Tuning a minibinder against a staphylococcal dehydrogenase

A histidine, able both to pack and to hydrogen-bond, sits among the largely nonpolar side chains of this site on an NADH-dependent dehydrogenase from Staphylococcus. The target sequence may be just one domain of the enzyme, and the binder is a helical protein of 88 residues. However believable they look, all structures and binding effects here are computed, not measured.

Target: MTKLKVGVIGVGGIAQDRHIPALLKLKDTVSLVAVQDINTVQMIDVAKRFNIPHAVETPSELFKLVDAVVICTPNKFHADLSIEALNHGVHVLCEKPMAMTTEECDRMIEAANKNCKLLTVAYHYRHTDVAITAKKAIESGVVGKPLVARVQAMRRRKVPGWGVFYQ

Starting binder: SSKEELRRAKDRLIELFKGYEEYVSFLEEIFEILMKDELSDEDKEELIRVVEKMIEVFENEENFSDEEMYVKTFALFALTAIVNAKLQ

The predicted pose of the binder on its target:
Amino acid sequence: MTKLKVGVIGVGGIAQDRHIPALLKLKDTVSLVAVQDINTVQMIDVAKRFNIPHAVETPSELFKLVDAVVICTPNKFHADLSIEALNHGVHVLCEKPMAMTTEECDRMIEAANKNCKLLTVAYHYRHTDVAITAKKAIESGVVGKPLVARVQAMRRRKVPGWGVFYQ
Amino acid sequence: SSKEELRRAKDRLIELFKGYEEYVSFLEEIFEILMKDELSDEDKEELIRVVEKMIEVFENEENFSDEEMYVKTFALFALTAIVNAKLQ
């Protein structure tokens, strides 16, 4: 396998400021080949500014061009887009939160397992070092380590967190 | 050519983790297996074990900056997808 072909769905501020620049730093491992957004003006602008070869009208067109997709849309679209990508044989890295409901999370996990594709959810962003915020996050299990525990639970059920290595 | 592309990916990923000896060791072992023309069942099992261990160590890592976490997370995601393709 040569470079991993990657697309980005949702090219708003976070994608432009963080995800796309990070992917471009990996050009010997990753080829960023496609973007898609419902805001076609923004999509075309992003493709031009970052020299991305394909700005496509639909997610389905994007899935045909790539091995993996980064999903940076509004939260309500995470589950359906991820499931569609997984069903097209495309690996998914989905921005947090994973989904809006536990039922959506279960459907995403089932699709990843069925298709033997990766479903990776969330980056653990460091919160500001405000003592109250840090203490509450650690106690509630929301930030950092609790997300690691959720990924580990998915792996114990043979559900892809970071990778499905089923042949 | 395909082996040359794997070698460039290896060199880039090792540079990304330069100074982090444990991660570099995982990457060396992973790419040693990936560079083989054919993988035995034992090779595939070892590849899975090493990648899973690297991810476990990475997920418990608390010393990377937020920017480092972004780049390294995408790097590990890409590596895992490459490994998954090799296991097919």

Each round mutates the incumbent, the best design so far, and is judged against it.

1. Q: What does Ala9→Ser + Ile82→Met do, in binder helices 1 and 4? A: The pair is predicted to boost binding and becomes the incumbent. Ala9 only grazes target Asp28 and Thr29, whereas serine packs against Thr29 and hydrogen-bonds to it. Met82 keeps isoleucine's contact with target Met1, which binder Lys86 now also reaches. The new bond may explain the gain, but neither mutation is tested alone.

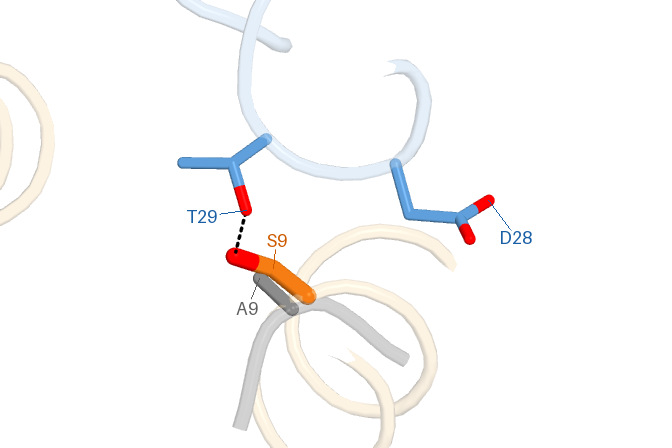
Ala9→Ser beside target Asp28 and Thr29, with the old side chain gray, the new one orange and target residues blue. Each close-up shows one of several predicted models, with close polar atoms joined by dashes; a bond that most other predictions lack is treated as absent in the text.

2. Q: How does helix 4 take Ala75→Ile + Thr80→Leu? A: This is expected to hurt badly, so the incumbent stays. Ala75 rests against target Leu26, and Thr80 against target Leu118 and Trp162, but the variant cannot be placed reliably. Both side chains grow, so crowding is a possible cause.

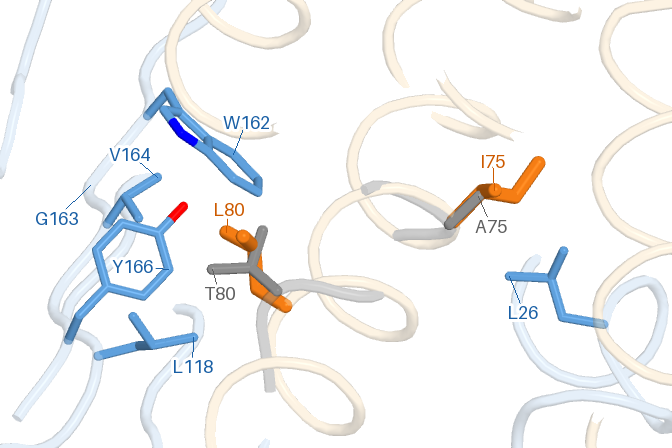
Ala75→Ile + Thr80→Leu, overlaid on the earlier pose, near target Leu26, Leu118 and Trp162.

3. Q: What about Ala81→Ile, also in helix 4? A: It is predicted to boost binding and is carried forward. Isoleucine keeps alanine's contacts with target Leu4 and His91 and adds Leu118, apparently filling spare nonpolar space. The binder shifts: its Thr80 loses Leu118, and its Phe74 trades target His19 and Ala22 for Val6, Leu26 and Val30.

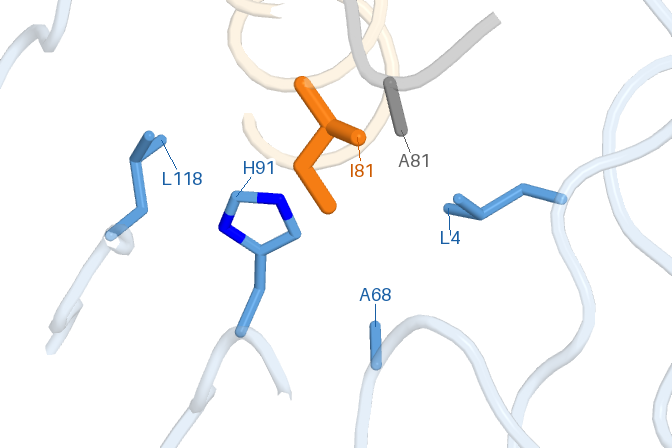
Ala81→Ile among target Leu4, Ala68, His91 and Leu118.

4. Q: What follows from Glu61→Ala + Phe77→Met, in a loop and helix 4? A: The pair is predicted to diminish binding and is dropped. Glu61 has only a faint contact with target His127 to lose. Phe77 spans target Ala68, His91, Val92, Leu93, Leu118, Thr120 and Trp162, and methionine misses Ala68, Thr120 and Trp162. Losing the broad ring is the likelier cause, though it is not isolated.

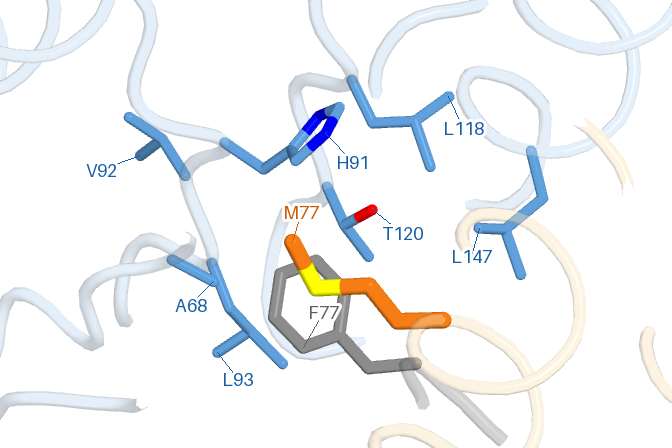
Phe77→Met with target Ala68, His91, Val92, Leu93, Leu118 and Thr120.

5. Q: Does Glu59→Met in helix 3 matter? A: Predicted binding is about the same, and the incumbent stands. Glutamate skims target Ala153, Arg155, Gly161 and Trp162; in a shifted pose, methionine merely brushes target Tyr123. Neither seems to grip anything.

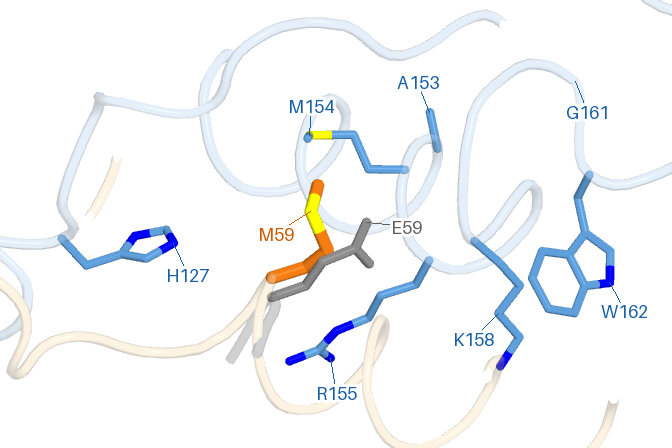
Glu59→Met near target Ala153, Arg155, Gly161 and Trp162.

6. Q: And reversing that charge, with Glu59→Lys? A: This is expected neither to help nor to hurt, and is not kept. The pose shifts and lysine packs against target Val148. Since negative, neutral and positive side chains fare alike, charge here appears unimportant.

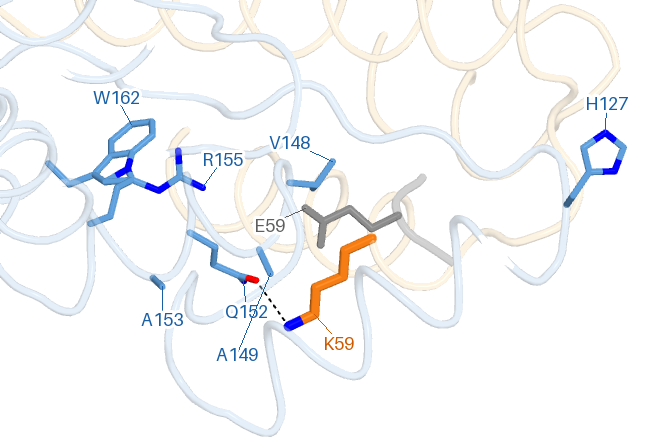
Glu59→Lys near target Val148, Ala153, Arg155 and Trp162.

7. Q: What comes of Arg12→Phe + Glu52→Asp, in helices 1 and 3? A: Predicted binding holds level, so the incumbent remains. Phenylalanine keeps arginine's contact with target Asp28 and adds Leu26, while aspartate loses a slight touch on target Tyr166. Binder Asp66 gains a salt bridge to target Arg126, and binder Phe74 reverses its round 3 trade. Gains and losses may cancel.

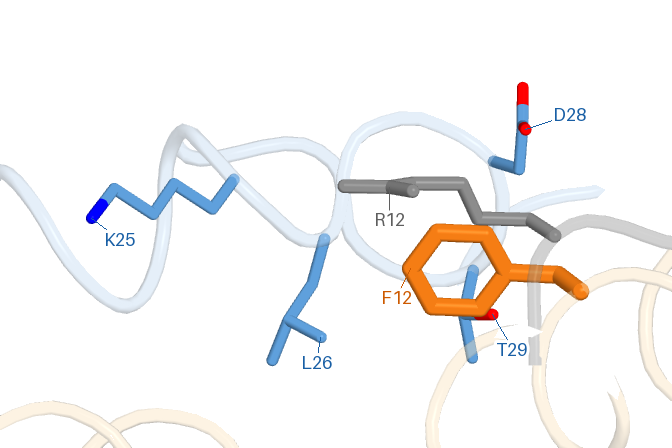
Arg12→Phe beside target Lys25, Leu26, Asp28 and Thr29.

8. Q: How does Glu5→Lys + Ile55→Arg fare, in the same two helices? A: Little change in binding is predicted, and the pair is set aside. Lysine still packs on target Met1 but lacks glutamate's hydrogen bond to the target Thr2 backbone. Arginine gives up isoleucine's packing on target Trp162 and finds no lasting partner. Neither lost contact looks essential.

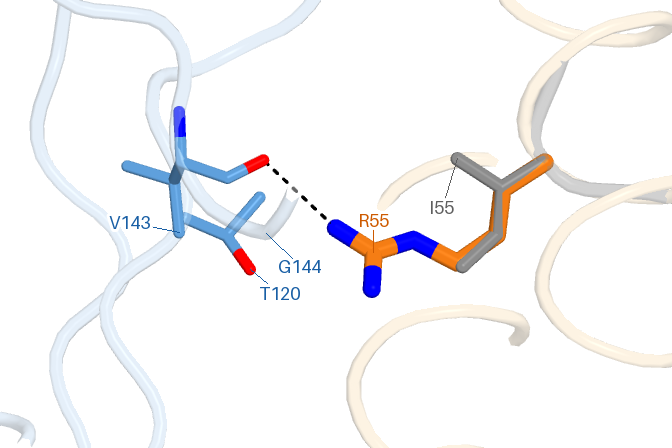
Ile55→Arg, with the old binder overlaid on the new pose, near target Thr120, Val143 and Gly144.

9. Q: What is the effect of Val71→Phe in helix 4? A: It is predicted to diminish binding sharply and is discarded. Valine fits against target Ala22, Lys25 and Leu26; phenylalanine keeps only the first two. As the pose moves, binder Phe74 loses target Val6 and Leu26, and binder Arg12 loses target Asp28. The ring is probably too bulky to sit against this target helix.

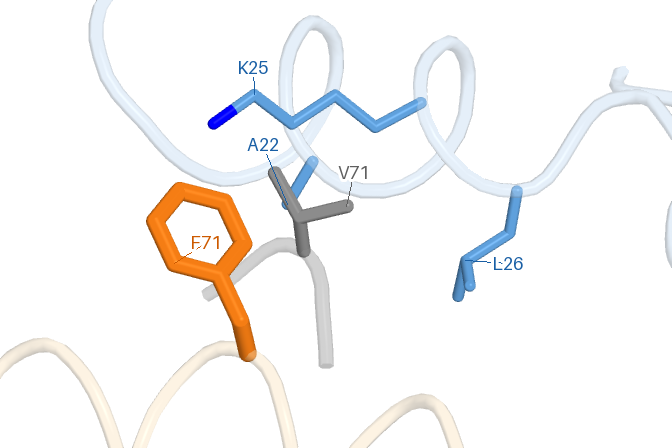
Val71→Phe against target Ala22, Lys25 and Leu26.

10. Q: What if helix 3 receives Glu52→Val + Glu59→Ile? A: Binding is expected to stay much as it is, and so does the incumbent. In place of the glutamates' glancing contacts, valine packs on target Ile138 and isoleucine on target Ala131. However, binder Ile55 and Leu76 lose target Trp162, so packing seems to be relocated without net benefit.

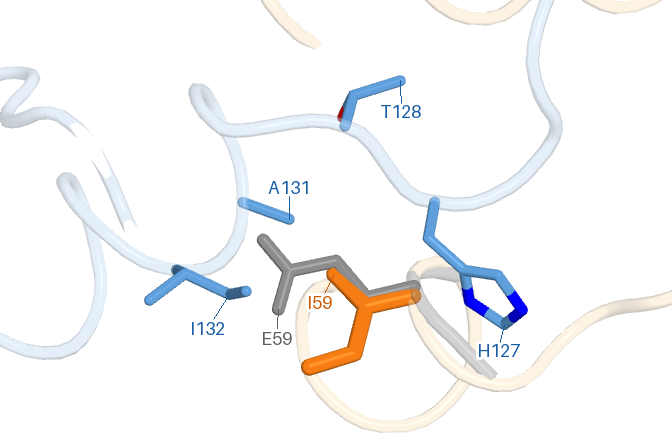
Glu59→Ile, with the old binder overlaid on the new pose, near target His127, Thr128, Ala131 and Ile132.

11. Q: Where does Phe74→His in helix 4 lead? A: It is expected to help, giving a new incumbent. Phenylalanine touches target Val6, Leu23, Leu26, Val30, Val70 and Leu93. Histidine retains only Leu23 and Val70, but packs against target His19 and hydrogen-bonds to it. The pose shifts too, and binder Ser2 bonds to the target Met1 backbone. A well-matched polar ring apparently outweighs wider nonpolar contact here.

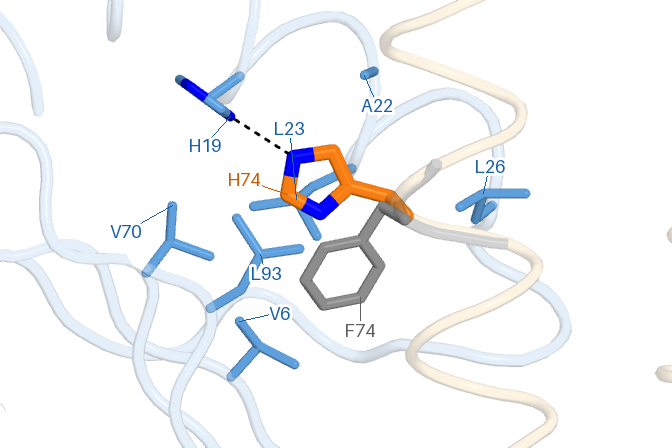
Phe74→His among target Val6, His19, Leu23, Leu26, Val70 and Leu93.

12. Q: What does Thr80→Leu do on its own? A: Predicted binding hardly moves, and Thr80 stays. Threonine now only grazes target Leu118; leucine packs on target Met154, while binder Ile55, Phe58 and Thr73 lose target Trp162. This casts suspicion on Ala75→Ile in round 2, although the incumbent has changed since.

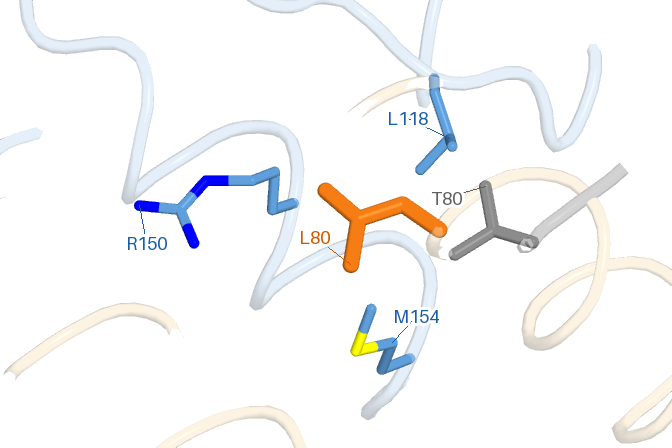
Thr80→Leu near target Leu118, Arg150 and Met154.

13. Q: How about Leu16→Val + Glu45→Gln, in helices 1 and 3? A: Together they are predicted to boost binding, and both are kept. Leucine and valine alike just brush target Leu26, and neither residue at 45 holds a target contact. Binder Arg12 gains Leu26 and binder Phe58 loses target Trp162, but the contacts do not really explain the result.

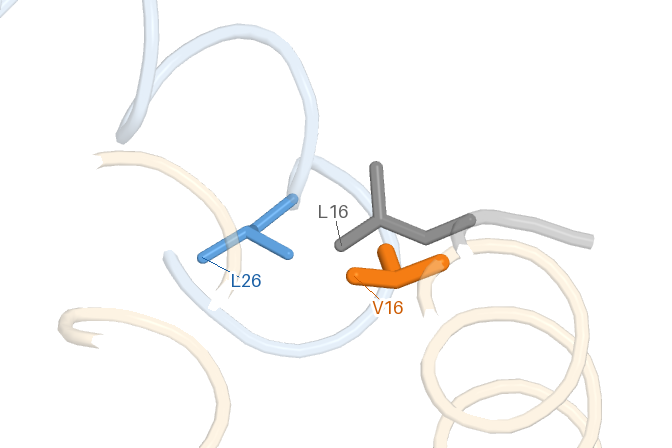
Leu16→Val beside target Leu26.

14. Q: What happens with Asn84→His, near the end of helix 4? A: No real change in binding is predicted, and the incumbent continues. Asparagine lightly touches target His91, Cys116 and Leu118. Histidine packs on His91 and Leu118 and hydrogen-bonds to the Cys116 backbone, a reminder that added contacts need not improve a design.

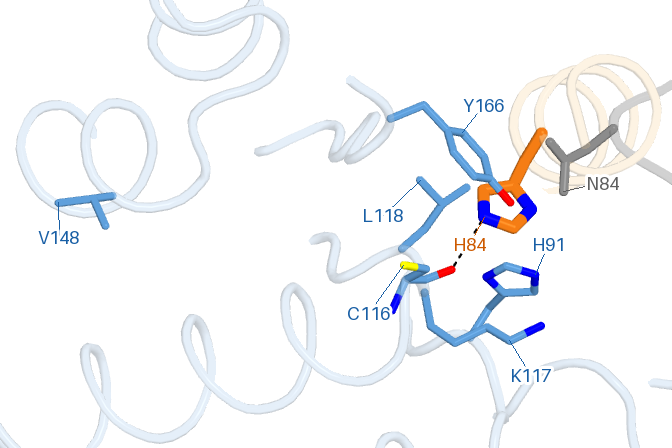
Asn84→His with target His91, Cys116 and Leu118.

15. Q: What is the result of Ile55→Phe + Phe77→Arg, in helices 3 and 4? A: The pair is expected to hurt severely and is dropped. Ile55 has no stable target contact by now, while Phe77 covers target Ala68, His91, Val92, Leu93 and Thr120. No dependable pose emerges for the variant. Putting a charge on that largely nonpolar patch is the likely problem, though Phe55 may contribute.

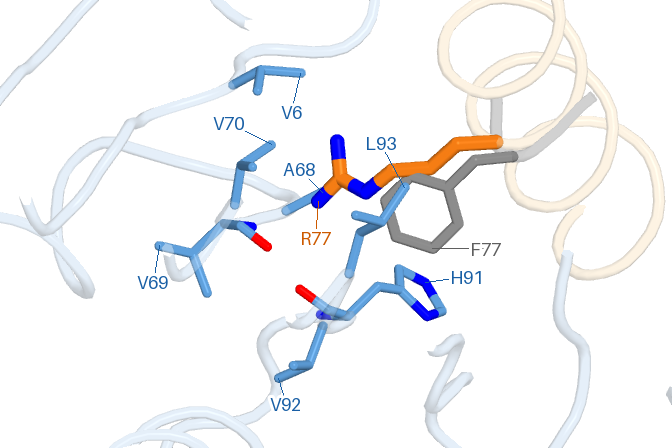
Phe77→Arg, overlaid on the earlier pose, near target Ala68, His91, Val92 and Leu93.

16. Q: Does the loop mutation Glu62→Asp make a difference? A: Predicted binding is essentially unchanged, so Glu62 remains. The shorter side chain keeps its charge and loses only a marginal contact with target His127, which seems to count for little.

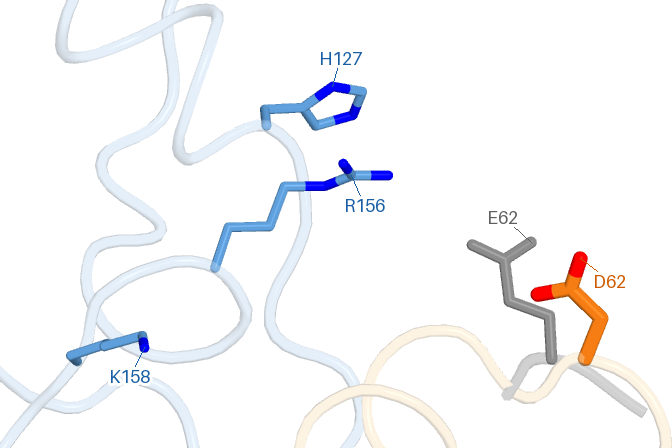
Glu62→Asp near target His127, Arg156 and Lys158.

17. Q: How does helix 4 respond to Tyr70→Trp + Phe77→Tyr? A: This is predicted to diminish binding, and the incumbent holds. Tryptophan keeps tyrosine's packing on target Ile14, Arg18 and His19, but loses His124 and the hydrogen bonds to Glu95 and His124. Tyr77 bonds to the target Val92 backbone yet loses target Ala68 and His91. Either mutation could be responsible.

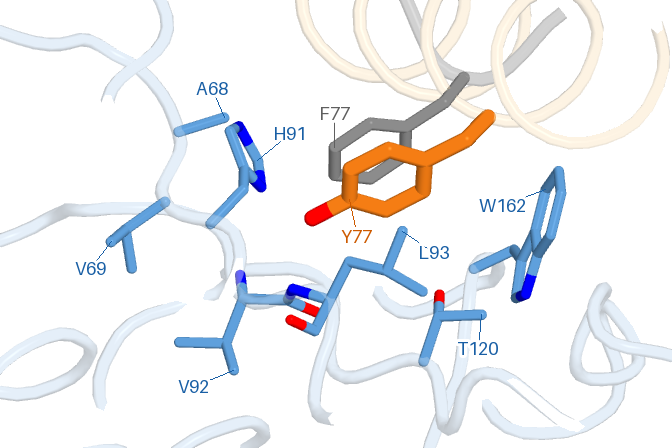
Phe77→Tyr among target Ala68, His91, Val92, Leu93 and Thr120.

18. Q: What about Ile48→Val + Tyr70→Phe, in helices 3 and 4? A: Binding is expected to be about equal, and the pair is not adopted. Neither residue at 48 engages the target. Phe70 still packs on target Ile14, Arg18 and His19 while losing the same hydrogen bonds as tryptophan. Those bonds therefore look dispensable, which points to Tyr77 or tryptophan's bulk in round 17.

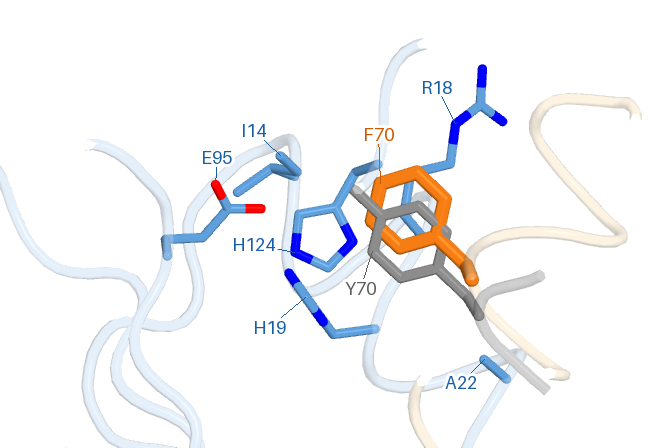
Tyr70→Phe with target Ile14, Arg18, His19, Glu95 and His124.

The best design overall comes from round 13 and carries Ala9→Ser + Leu16→Val + Glu45→Gln + Phe74→His + Ala81→Ile + Ile82→Met. It is predicted to bind far better than the starting binder, with a confidently modelled interface.

Final binder: SSKEELRRSKDRLIEVFKGYEEYVSFLEEIFEILMKDELSDEDKQELIRVVEKMIEVFENEENFSDEEMYVKTHALFALTIMVNAKLQ

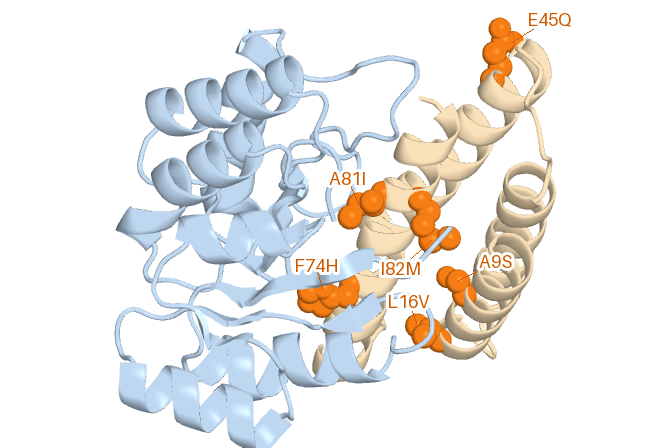
The final complex, with the target pale blue, the binder pale orange and side chains that differ from the start as orange spheres.

What does this target want? The predictions favor an interface carried by binder helix 4. They favor an aromatic ring at 70, tyrosine or phenylalanine, against target Ile14, Arg18 and His19, and histidine at 74 to hydrogen-bond with His19. Position 77 appears to suit phenylalanine, lying across the target strands around Leu93, and 81 suits isoleucine, reaching target Leu4, His91 and Leu118. Small nonpolar residues fit at 71 and probably 75, facing target Ala22 and Leu26. Around this core, binder Ser9 bonds to target Thr29, binder Met82 packs on target Met1, and binder Arg12, Asp66 and Glu67 form salt bridges with target Asp28, Arg18 and Lys25, respectively.

The predictions argue against a bulky ring at 71 and, less directly, against enlarging Ala75 or replacing Phe77, especially with a charged residue; those last two lessons rest on paired mutations. The changes tried at binder positions 52, 59, 62 and 84 bring no predicted gain in binding, even where they add contacts.